# A helical minibinder against a reactive intermediate/imine deaminase

The target, a reactive intermediate/imine deaminase from Actinomycetes: MSDVVRTQFADGRTRPYSASAAAGGTIFLCGQVPTRADGTTPADIAGQVRQAFDNLEAVLAEAGSTLSHLLKLTVYLADLDEFDAYNAAYLARLEGHPLPPRTTVQVAGFRGDKRIEIDAVAASTT

The starting binder, 85 residues long: SREARIAELERLISDQEANLPTTSKRYPRRIRRLEAEVEEAARVSPALLRRAERRLRRTQEEFPEYLEKKREILERLHRELAAAR

Predicted structure:
Amino acid sequence: MSDVVRTQFADGRTRPYSASAAAGGTIFLCGQVPTRADGTTPADIAGQVRQAFDNLEAVLAEAGSTLSHLLKLTVYLADLDEFDAYNAAYLARLEGHPLPPRTTVQVAGFRGDKRIEIDAVAASTT
Amino acid sequence: SREARIAELERLISDQEANLPTTSKRYPRRIRRLEAEVEEAARVSPALLRRAERRLRRTQEEFPEYLEKKREILERLHRELAAAR
């Protein structure tokens, strides 16, 4: 029987959720948004994709995983008219990694400048 | 280096200024949609009306909060840029 192992955010801020939770070699991550540590957000969807994946990679590393060990991605977009630009940036960012199963849907909106959020499930590397 | 720091700050400022018109269009559009939802809920029940009104109020509060946060970020970045130059 596997215990649940949780990680918190590296910036030390308290949040009403964990950065990740894992059991039985499967890791569930909180949604990753394209906000930089200083509160800024990239201007275009390609930059936001890159930043959201950079944030995802950091949380994965803390949880003992990598972008090559993604089991599932669920991607939320503010506007499906940006799908092609998002998809091109996604493929570029994951170059050299196996492509995981992916669902992409449009949502009613995000707070502020965000146009993407990434929800991920990953396998532990151990 | 000083030049690398200046270039980074100029890029961050440019990003924030580019985001502003896009996001500023989304909030009024969402508010108009929520106002229509309040009108419809008023014809259905008090419980649906209260829920619709809460969603509208939350969004109406978020927009000025977004604008204030954007102003604060830009002021900080401009101060840092001036100090770096």

The site spans two target loops, one carrying Arg36 and Asp38 through Ala43, the other Phe110 through Asp113 and Arg115. The binder meets them with helices 1 and 2. Every structure here, and every verdict on whether an edit helps binding, is computed rather than measured. Each design is built on the running best and compared with it.

## Helix 1 across the loops

The first design changes leucine 12 to phenylalanine and asparagine 19 to leucine. Leu12 rests against target Arg36, while Asn19 hydrogen-bonds to the backbone of target Thr41 and Pro42 and touches Asp113. Tighter or looser binding?

Prediction: tighter, and this becomes the running best. Phe12 reaches target Asp38 as well as Arg36, and Leu19 trades hydrogen bonds for contact with Thr41, Ala43 and Asp113. Broader packing may help, but neither edit can be credited alone.

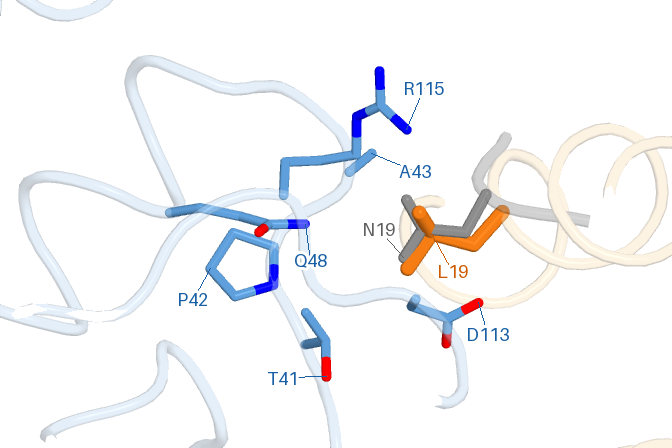
Asparagine 19 to leucine near target Thr41, Ala43 and Asp113, with the old side chain gray, the new one orange and target residues blue. In every panel, a dashed line is a polar contact in that particular model; the text follows the consensus of the predictions, so the two can differ.

Leu19 now sits between the loops, and the binder's Glu62 lies against target Arg111. If you tried leucine 19 to glutamine with glutamate 62 to phenylalanine, what would you anticipate?

Prediction: a large decline. No reliable bound arrangement emerges, so there are no new contacts to explain it.

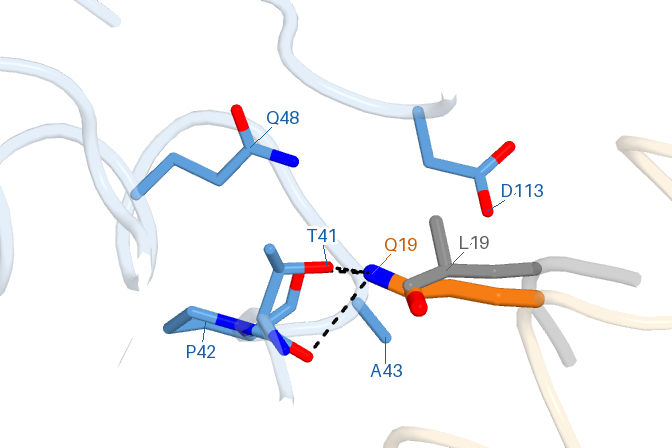
Leucine 19 to glutamine near target Thr41, Ala43 and Asp113.

Next come arginine 11 to glutamate, glutamine 16 to glutamate and leucine 19 to asparagine. Arg11 lies near the like charge of target Arg36, Gln16 touches Thr40 and bonds to the Thr41 backbone, and Leu19 contacts both loops. If these were the only differences from the running best, would binding remain the same?

Prediction: no, it would increase, and all three edits carry forward. Glu11 only grazes Arg36, Glu16 keeps glutamine's contacts despite the nearby negative Asp113, and Asn19 regains its bond to the Thr41 backbone. Relieved repulsion at Arg36 and the restored bond are plausible contributors.

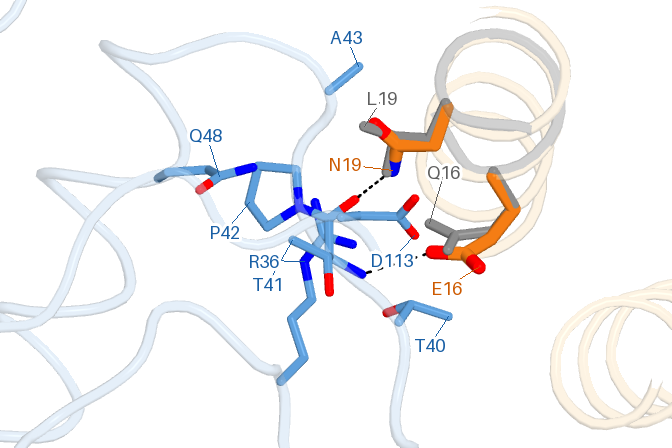
Leucine 19 to asparagine and glutamine 16 to glutamate near target Thr40, Thr41 and Asp113.

Glu16 contacts target Thr40 and Thr41, and the binder's Tyr27 hydrogen-bonds to the backbone of target Gly112. Tighter or looser after glutamate 16 to aspartate and tyrosine 27 to tryptophan?

Prediction: much looser. The shorter Asp16 loses both threonines yet stays near Asp113, and Trp27 finds no lasting partner. The binder's Thr23 also lets go of Gly112 and Asp113, so a weakened hold on that loop may be responsible.

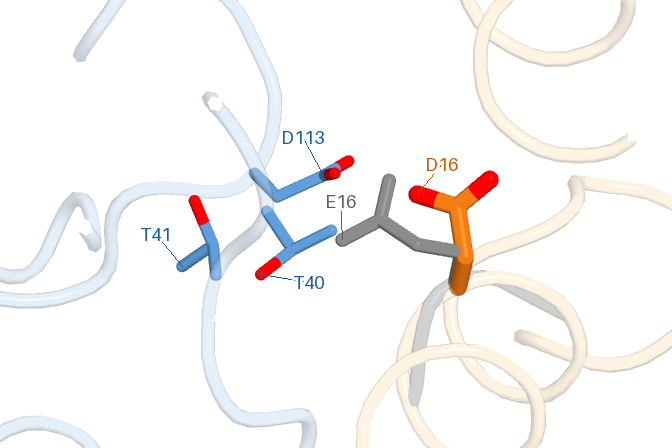
Glutamate 16 to aspartate near target Thr40, Thr41 and Asp113.

## The helices and their margins

The binder's Pro28, in helix 1, and Pro64, in helix 2, have no persistent contact with the target. What would you anticipate from proline 28 to arginine with proline 64 to alanine?

Prediction: an improvement, giving a new running best. Neither new residue engages the target, so contacts do not explain the gain. Proline lacks the backbone NH that helical hydrogen bonding needs, and replacing it may steady the helices.

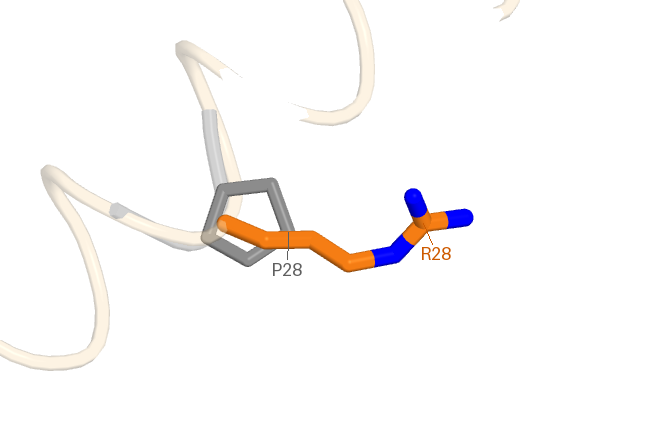
Proline 28 to arginine, with no target residue close enough to draw.

Consider phenylalanine 12 to serine, glutamate 16 to glutamine and tyrosine 66 to serine. Phe12 covers target Arg36, Asp38 and Thr40, Glu16 meets the threonines, and Tyr66 lies over Gly112 and Asp113, hydrogen-bonding to the latter. Would binding remain the same?

Prediction: no, it would decrease. Ser12 bonds to Asp38 and Thr40, and Gln16 keeps the threonine contacts, but Ser66 scarcely reaches Gly112. Losing tyrosine's ring and far-reaching hydroxyl is a likely cost.

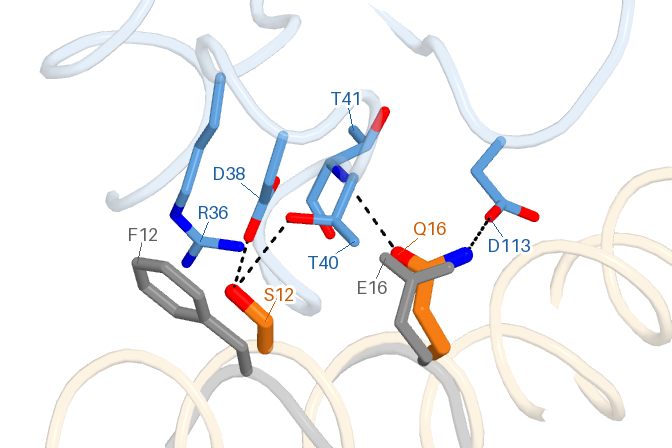
Phenylalanine 12 to serine and glutamate 16 to glutamine near target Arg36, Asp38, Thr40 and Thr41.

The binder's Arg76 holds target Asp38 through packing, a salt bridge and a backbone hydrogen bond, while Tyr27 bonds to Gly112. Tighter or looser after tyrosine 27 to serine and arginine 76 to glutamine?

Prediction: looser. Neither shorter side chain keeps hold of the target. Each loop loses an attachment, and either loss could matter.

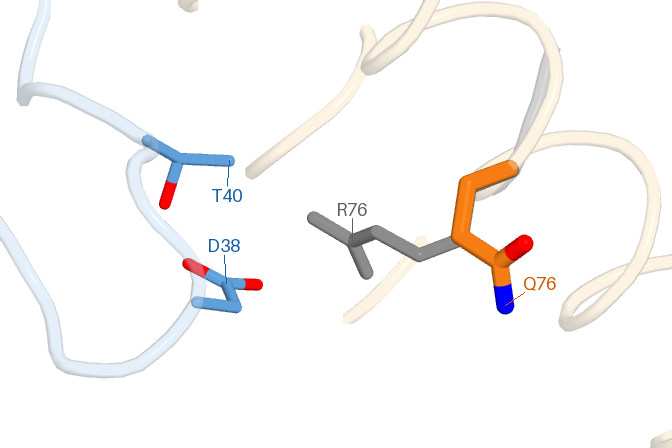
Arginine 76 to glutamine near target Asp38 and Thr40.

The binder's Asp15 forms a salt bridge with target Arg36, touches Pro42 and Ala43, and bonds to the Ala43 backbone. Phe12 shares that loop, and Tyr66 covers the other. What would you anticipate from phenylalanine 12 to methionine, aspartate 15 to tryptophan and tyrosine 66 to leucine?

Prediction: a large decline, with no dependable placement of the binder. Removing polar links to both loops may be too much, though the edits cannot be separated.

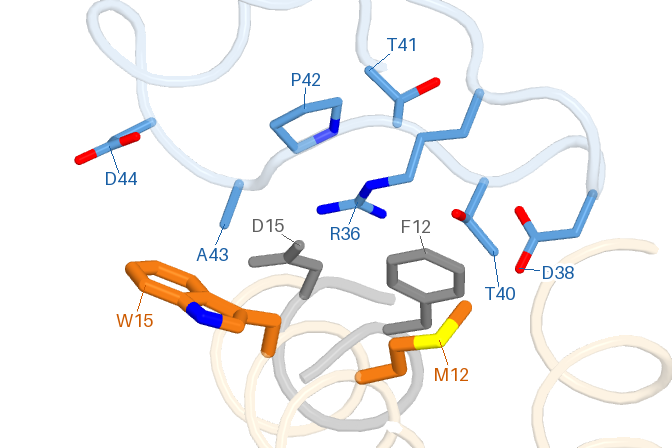
Aspartate 15 to tryptophan and phenylalanine 12 to methionine near target Arg36, Asp38, Pro42 and Ala43.

## Helix 2 and its neighbours

Glu62 rests against target Arg111, and the binder's Lys69 has no regular partner on the target. With glutamate 62 to leucine and lysine 69 to tyrosine, would binding remain the same?

Prediction: no, it would decrease sharply. The binder docks differently, with Leu62 against target Thr66 and Thr125, and Tyr69 touching target His97 and bonding to the backbone of Arg93 and Glu95. Added nonpolar surface may encourage this competing arrangement.

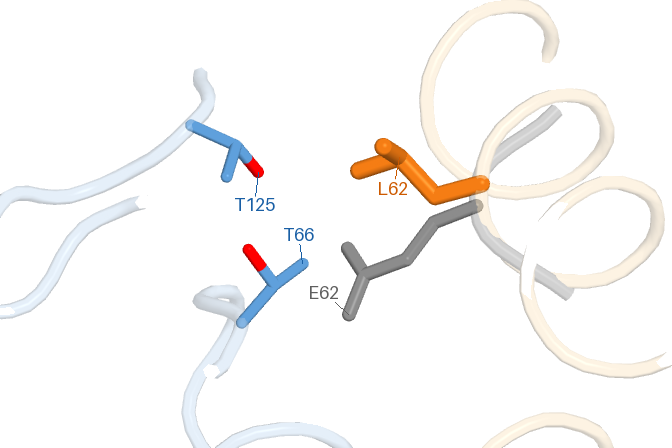
Glutamate 62 to leucine near target Thr66 and Thr125, with the old binder laid onto the new pose.

Asp15 pairs with target Arg36, Arg76 holds Asp38, and the binder's Leu77 touches Thr40. Tighter or looser after aspartate 15 to glutamate, arginine 76 to isoleucine and leucine 77 to tryptophan?

Prediction: much looser. Glu15 and Trp77 keep their predecessors' contacts, but Ile76 loses Asp38, and the unedited Phe12 leaves the target altogether. The bulkier residues may disturb how both helices sit on this loop.

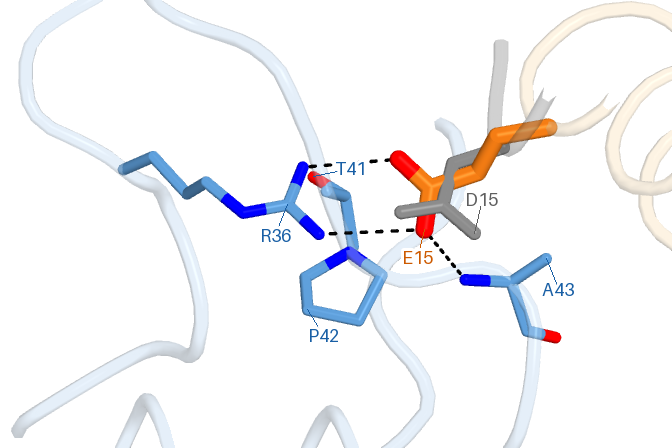
Aspartate 15 to glutamate near target Arg36, Pro42 and Ala43.

The binder's Arg26 bonds to the backbone of target Phe110 and Gly112, Glu62 touches Arg111, and Lys70 forms a salt bridge with Asp113. What would you anticipate from arginine 26 to lysine, glutamate 62 to leucine and lysine 70 to asparagine?

Prediction: a decline. Lys26 and Leu62 preserve the old contacts, but neutral Asn70 drops the salt bridge, and Thr23 and Tyr66 lose their bonds to Asp113. Asn19 gains one, apparently too little to compensate.

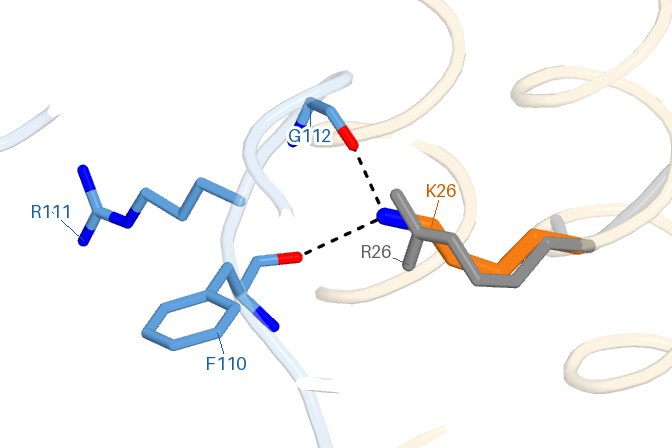
Arginine 26 to lysine near target Phe110, Arg111 and Gly112.

Now take glutamate 16 to glutamine, alanine 64 to proline and isoleucine 73 to leucine. Glu16 meets the target's threonines, Ala64 has no lasting target contact, and Ile73 brushes Gly39 and Thr40. Would binding remain the same?

Prediction: no, it would decrease. Gln16 keeps its contacts and Leu73 settles against Thr40, while small contacts shift elsewhere. The returning proline may unsettle helix 2, which fits the earlier gain without proving its cause.

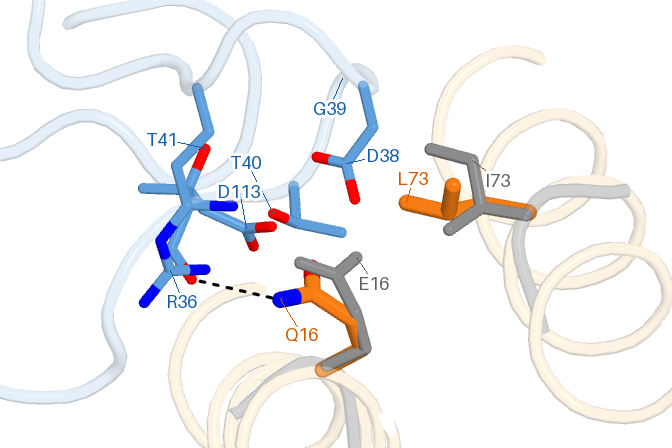
Glutamate 16 to glutamine and isoleucine 73 to leucine near target Gly39, Thr40, Thr41 and Asp113.

## Around Arg36 and Asp113

Asp15 links target Arg36 and Ala43, and Arg26 bonds to the opposite loop's backbone. Tighter or looser after aspartate 15 to asparagine and arginine 26 to lysine?

Prediction: looser. Lys26 keeps the backbone bonds. Asn15 still touches Pro42 and Ala43 but loses the salt bridge and hydrogen bond. Since asparagine is nearly aspartate's size, the missing charge is the likeliest cause.

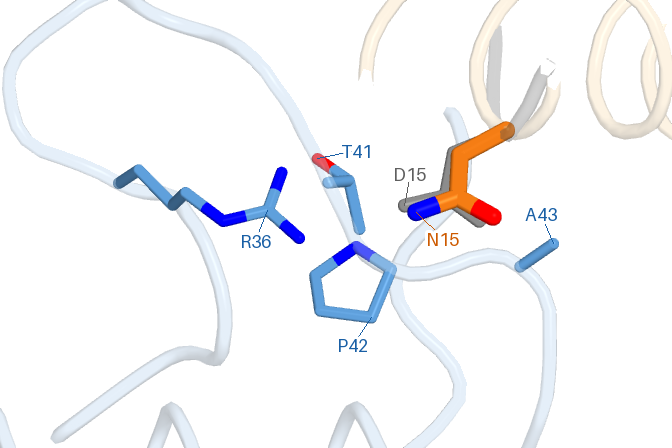
Aspartate 15 to asparagine near target Arg36, Pro42 and Ala43.

Phe12 covers target Arg36, Asp38 and Thr40, the binder's Ala18 skims Ala43, and Lys70 pairs with Asp113. What would you anticipate from phenylalanine 12 to isoleucine, alanine 18 to glycine and lysine 70 to histidine?

Prediction: a decline. Ile12 retains only Thr40, and Gly18 and His70 lose touch with the target. Shorter, mostly neutral histidine is probably a poor partner for Asp113, and glycine may loosen helix 1.

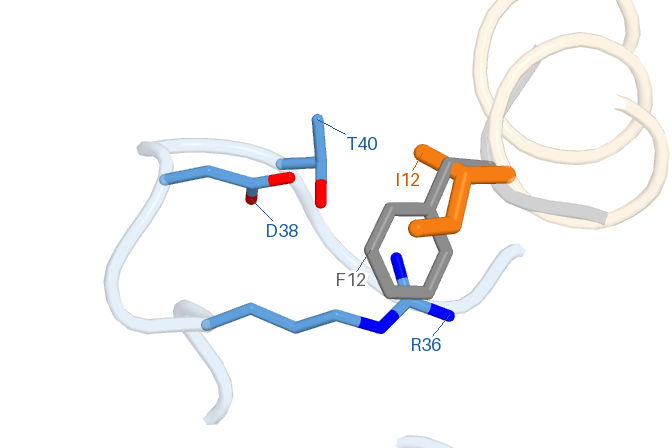
Phenylalanine 12 to isoleucine near target Arg36, Asp38 and Thr40.

Asp15 offers its charge to target Arg36, and Ile73 lightly contacts Gly39 and Thr40. With aspartate 15 to leucine and isoleucine 73 to asparagine, would binding remain the same?

Prediction: no, it would decrease sharply, and no trustworthy complex emerges. Leucine cannot form the salt bridge, a plausible cause, though a polar residue at 73 could contribute.

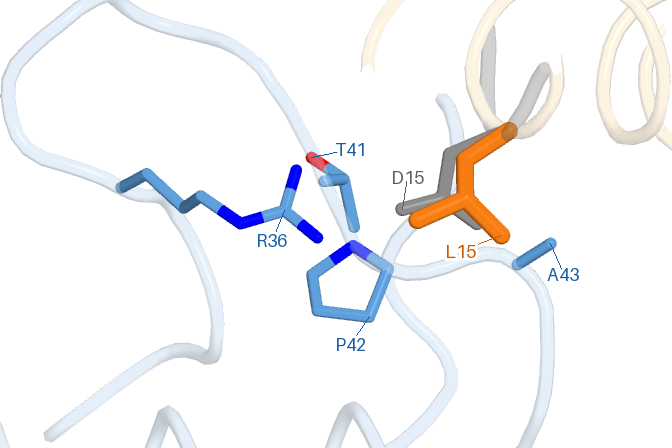
Aspartate 15 to leucine near target Arg36, Pro42 and Ala43, with the variant laid onto the earlier design's pose.

Phe12 and Glu16 together contact target Arg36, Asp38, Thr40 and Thr41. Tighter or looser after phenylalanine 12 to alanine and glutamate 16 to alanine?

Prediction: neither, really, and the running best stays. Ala12 touches only Thr40, which Ala16 just grazes, and Arg76 loses its packing and salt bridge with Asp38. A new salt bridge from the binder's Glu11 to Arg36, less repulsion near Asp113 and alanine's preference for helices may offset these losses.

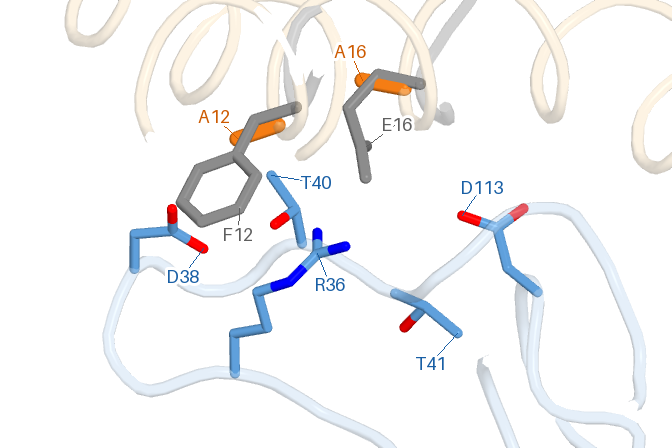
Phenylalanine 12 to alanine and glutamate 16 to alanine near target Arg36, Asp38, Thr40 and Thr41.

Arg26 bonds to the backbone of target Phe110 and Gly112, and Tyr66 covers Gly112 and Asp113. What would you anticipate from arginine 26 to methionine with tyrosine 66 to asparagine?

Prediction: a decline. Met26 only brushes target Ala78, and Asn66 hardly meets Gly112. Methionine lacks a side-chain hydrogen-bond donor and asparagine lacks tyrosine's reach, so both probably weaken the hold on this loop.

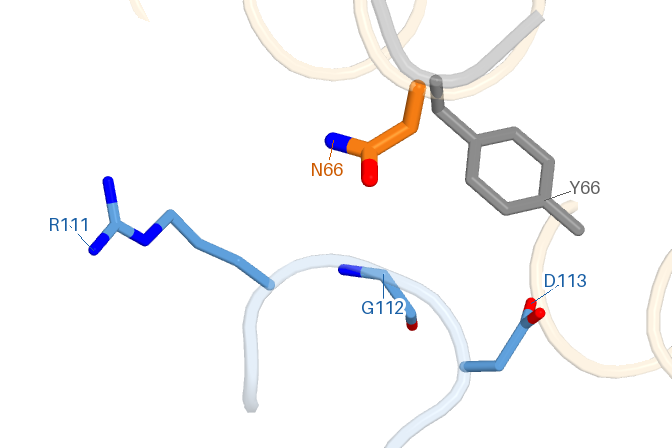
Tyrosine 66 to asparagine near target Arg111, Gly112 and Asp113.

Ala18 skims target Ala43, Asn19 links Thr41, Ala43 and Asp113, and Glu62 touches Arg111. With alanine 18 to serine, asparagine 19 to serine and glutamate 62 to glutamine, would binding remain the same?

Prediction: no, it would decrease sharply. Ser18 still skims Ala43, but Ser19 keeps only Asp113, now with a hydrogen bond, and Gln62 leaves Arg111. Serine seems too short to span the loops, and the lost charge at 62 may add to the cost.

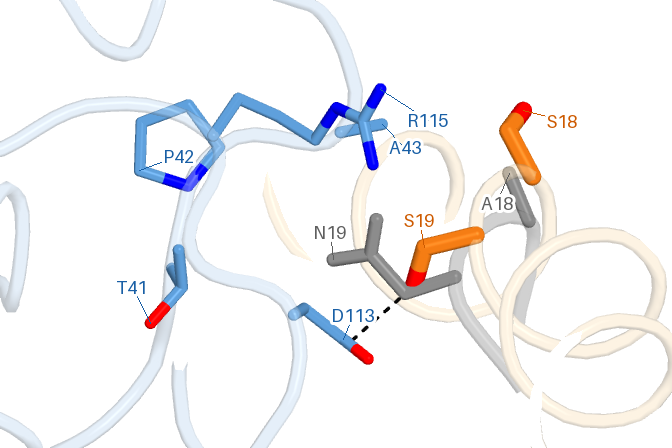
Asparagine 19 to serine and alanine 18 to serine near target Thr41, Ala43 and Asp113.

## What the two loops ask of a binder

The overall best comes from the proline replacements. It differs from the start at Glu11, Phe12, Glu16, Arg28 and Ala64, and is predicted to bind far better, with a confidently modelled interface.

Its sequence: SREARIAELEEFISDEEANLPTTSKRYRRRIRRLEAEVEEAARVSPALLRRAERRLRRTQEEFAEYLEKKREILERLHRELAAAR

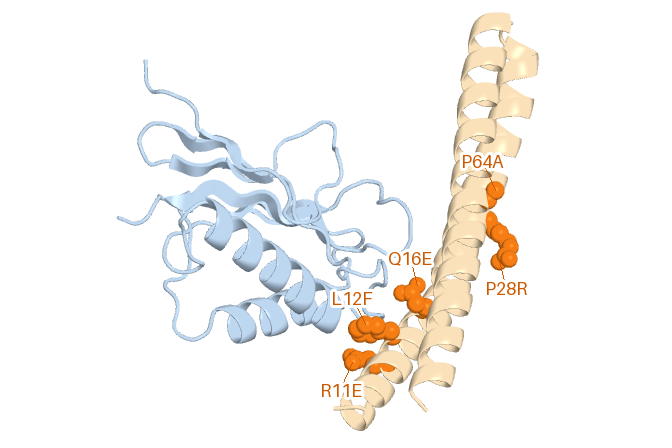
The whole final complex, target pale blue and binder pale orange, with side chains that differ from the start as orange spheres.

Because edits always come in groups, advice on single positions is inference. At the target's Arg36 loop, the predictions favor a negative charge at binder position 15, no positive charge at 11, and an arginine at 76 reaching Asp38, with Leu77 against Thr40. Asparagine at 19 spans the two loops. Phe12 and Glu16 add contacts but appear replaceable together by alanine.

At the target's Asp113 loop, the predictions favor hydrogen-bond donors: binder Arg26 and Tyr27 for the backbone, and Thr23 and Tyr66 for Asp113. They also favor lysine at 70 to pair with Asp113 and glutamate at 62 beside Arg111.

They argue against prolines at 28 and 64, against shortening the side chains at 19, 27, 66 and 70, and against trading the charged contacts for neutral or bulky hydrophobic residues.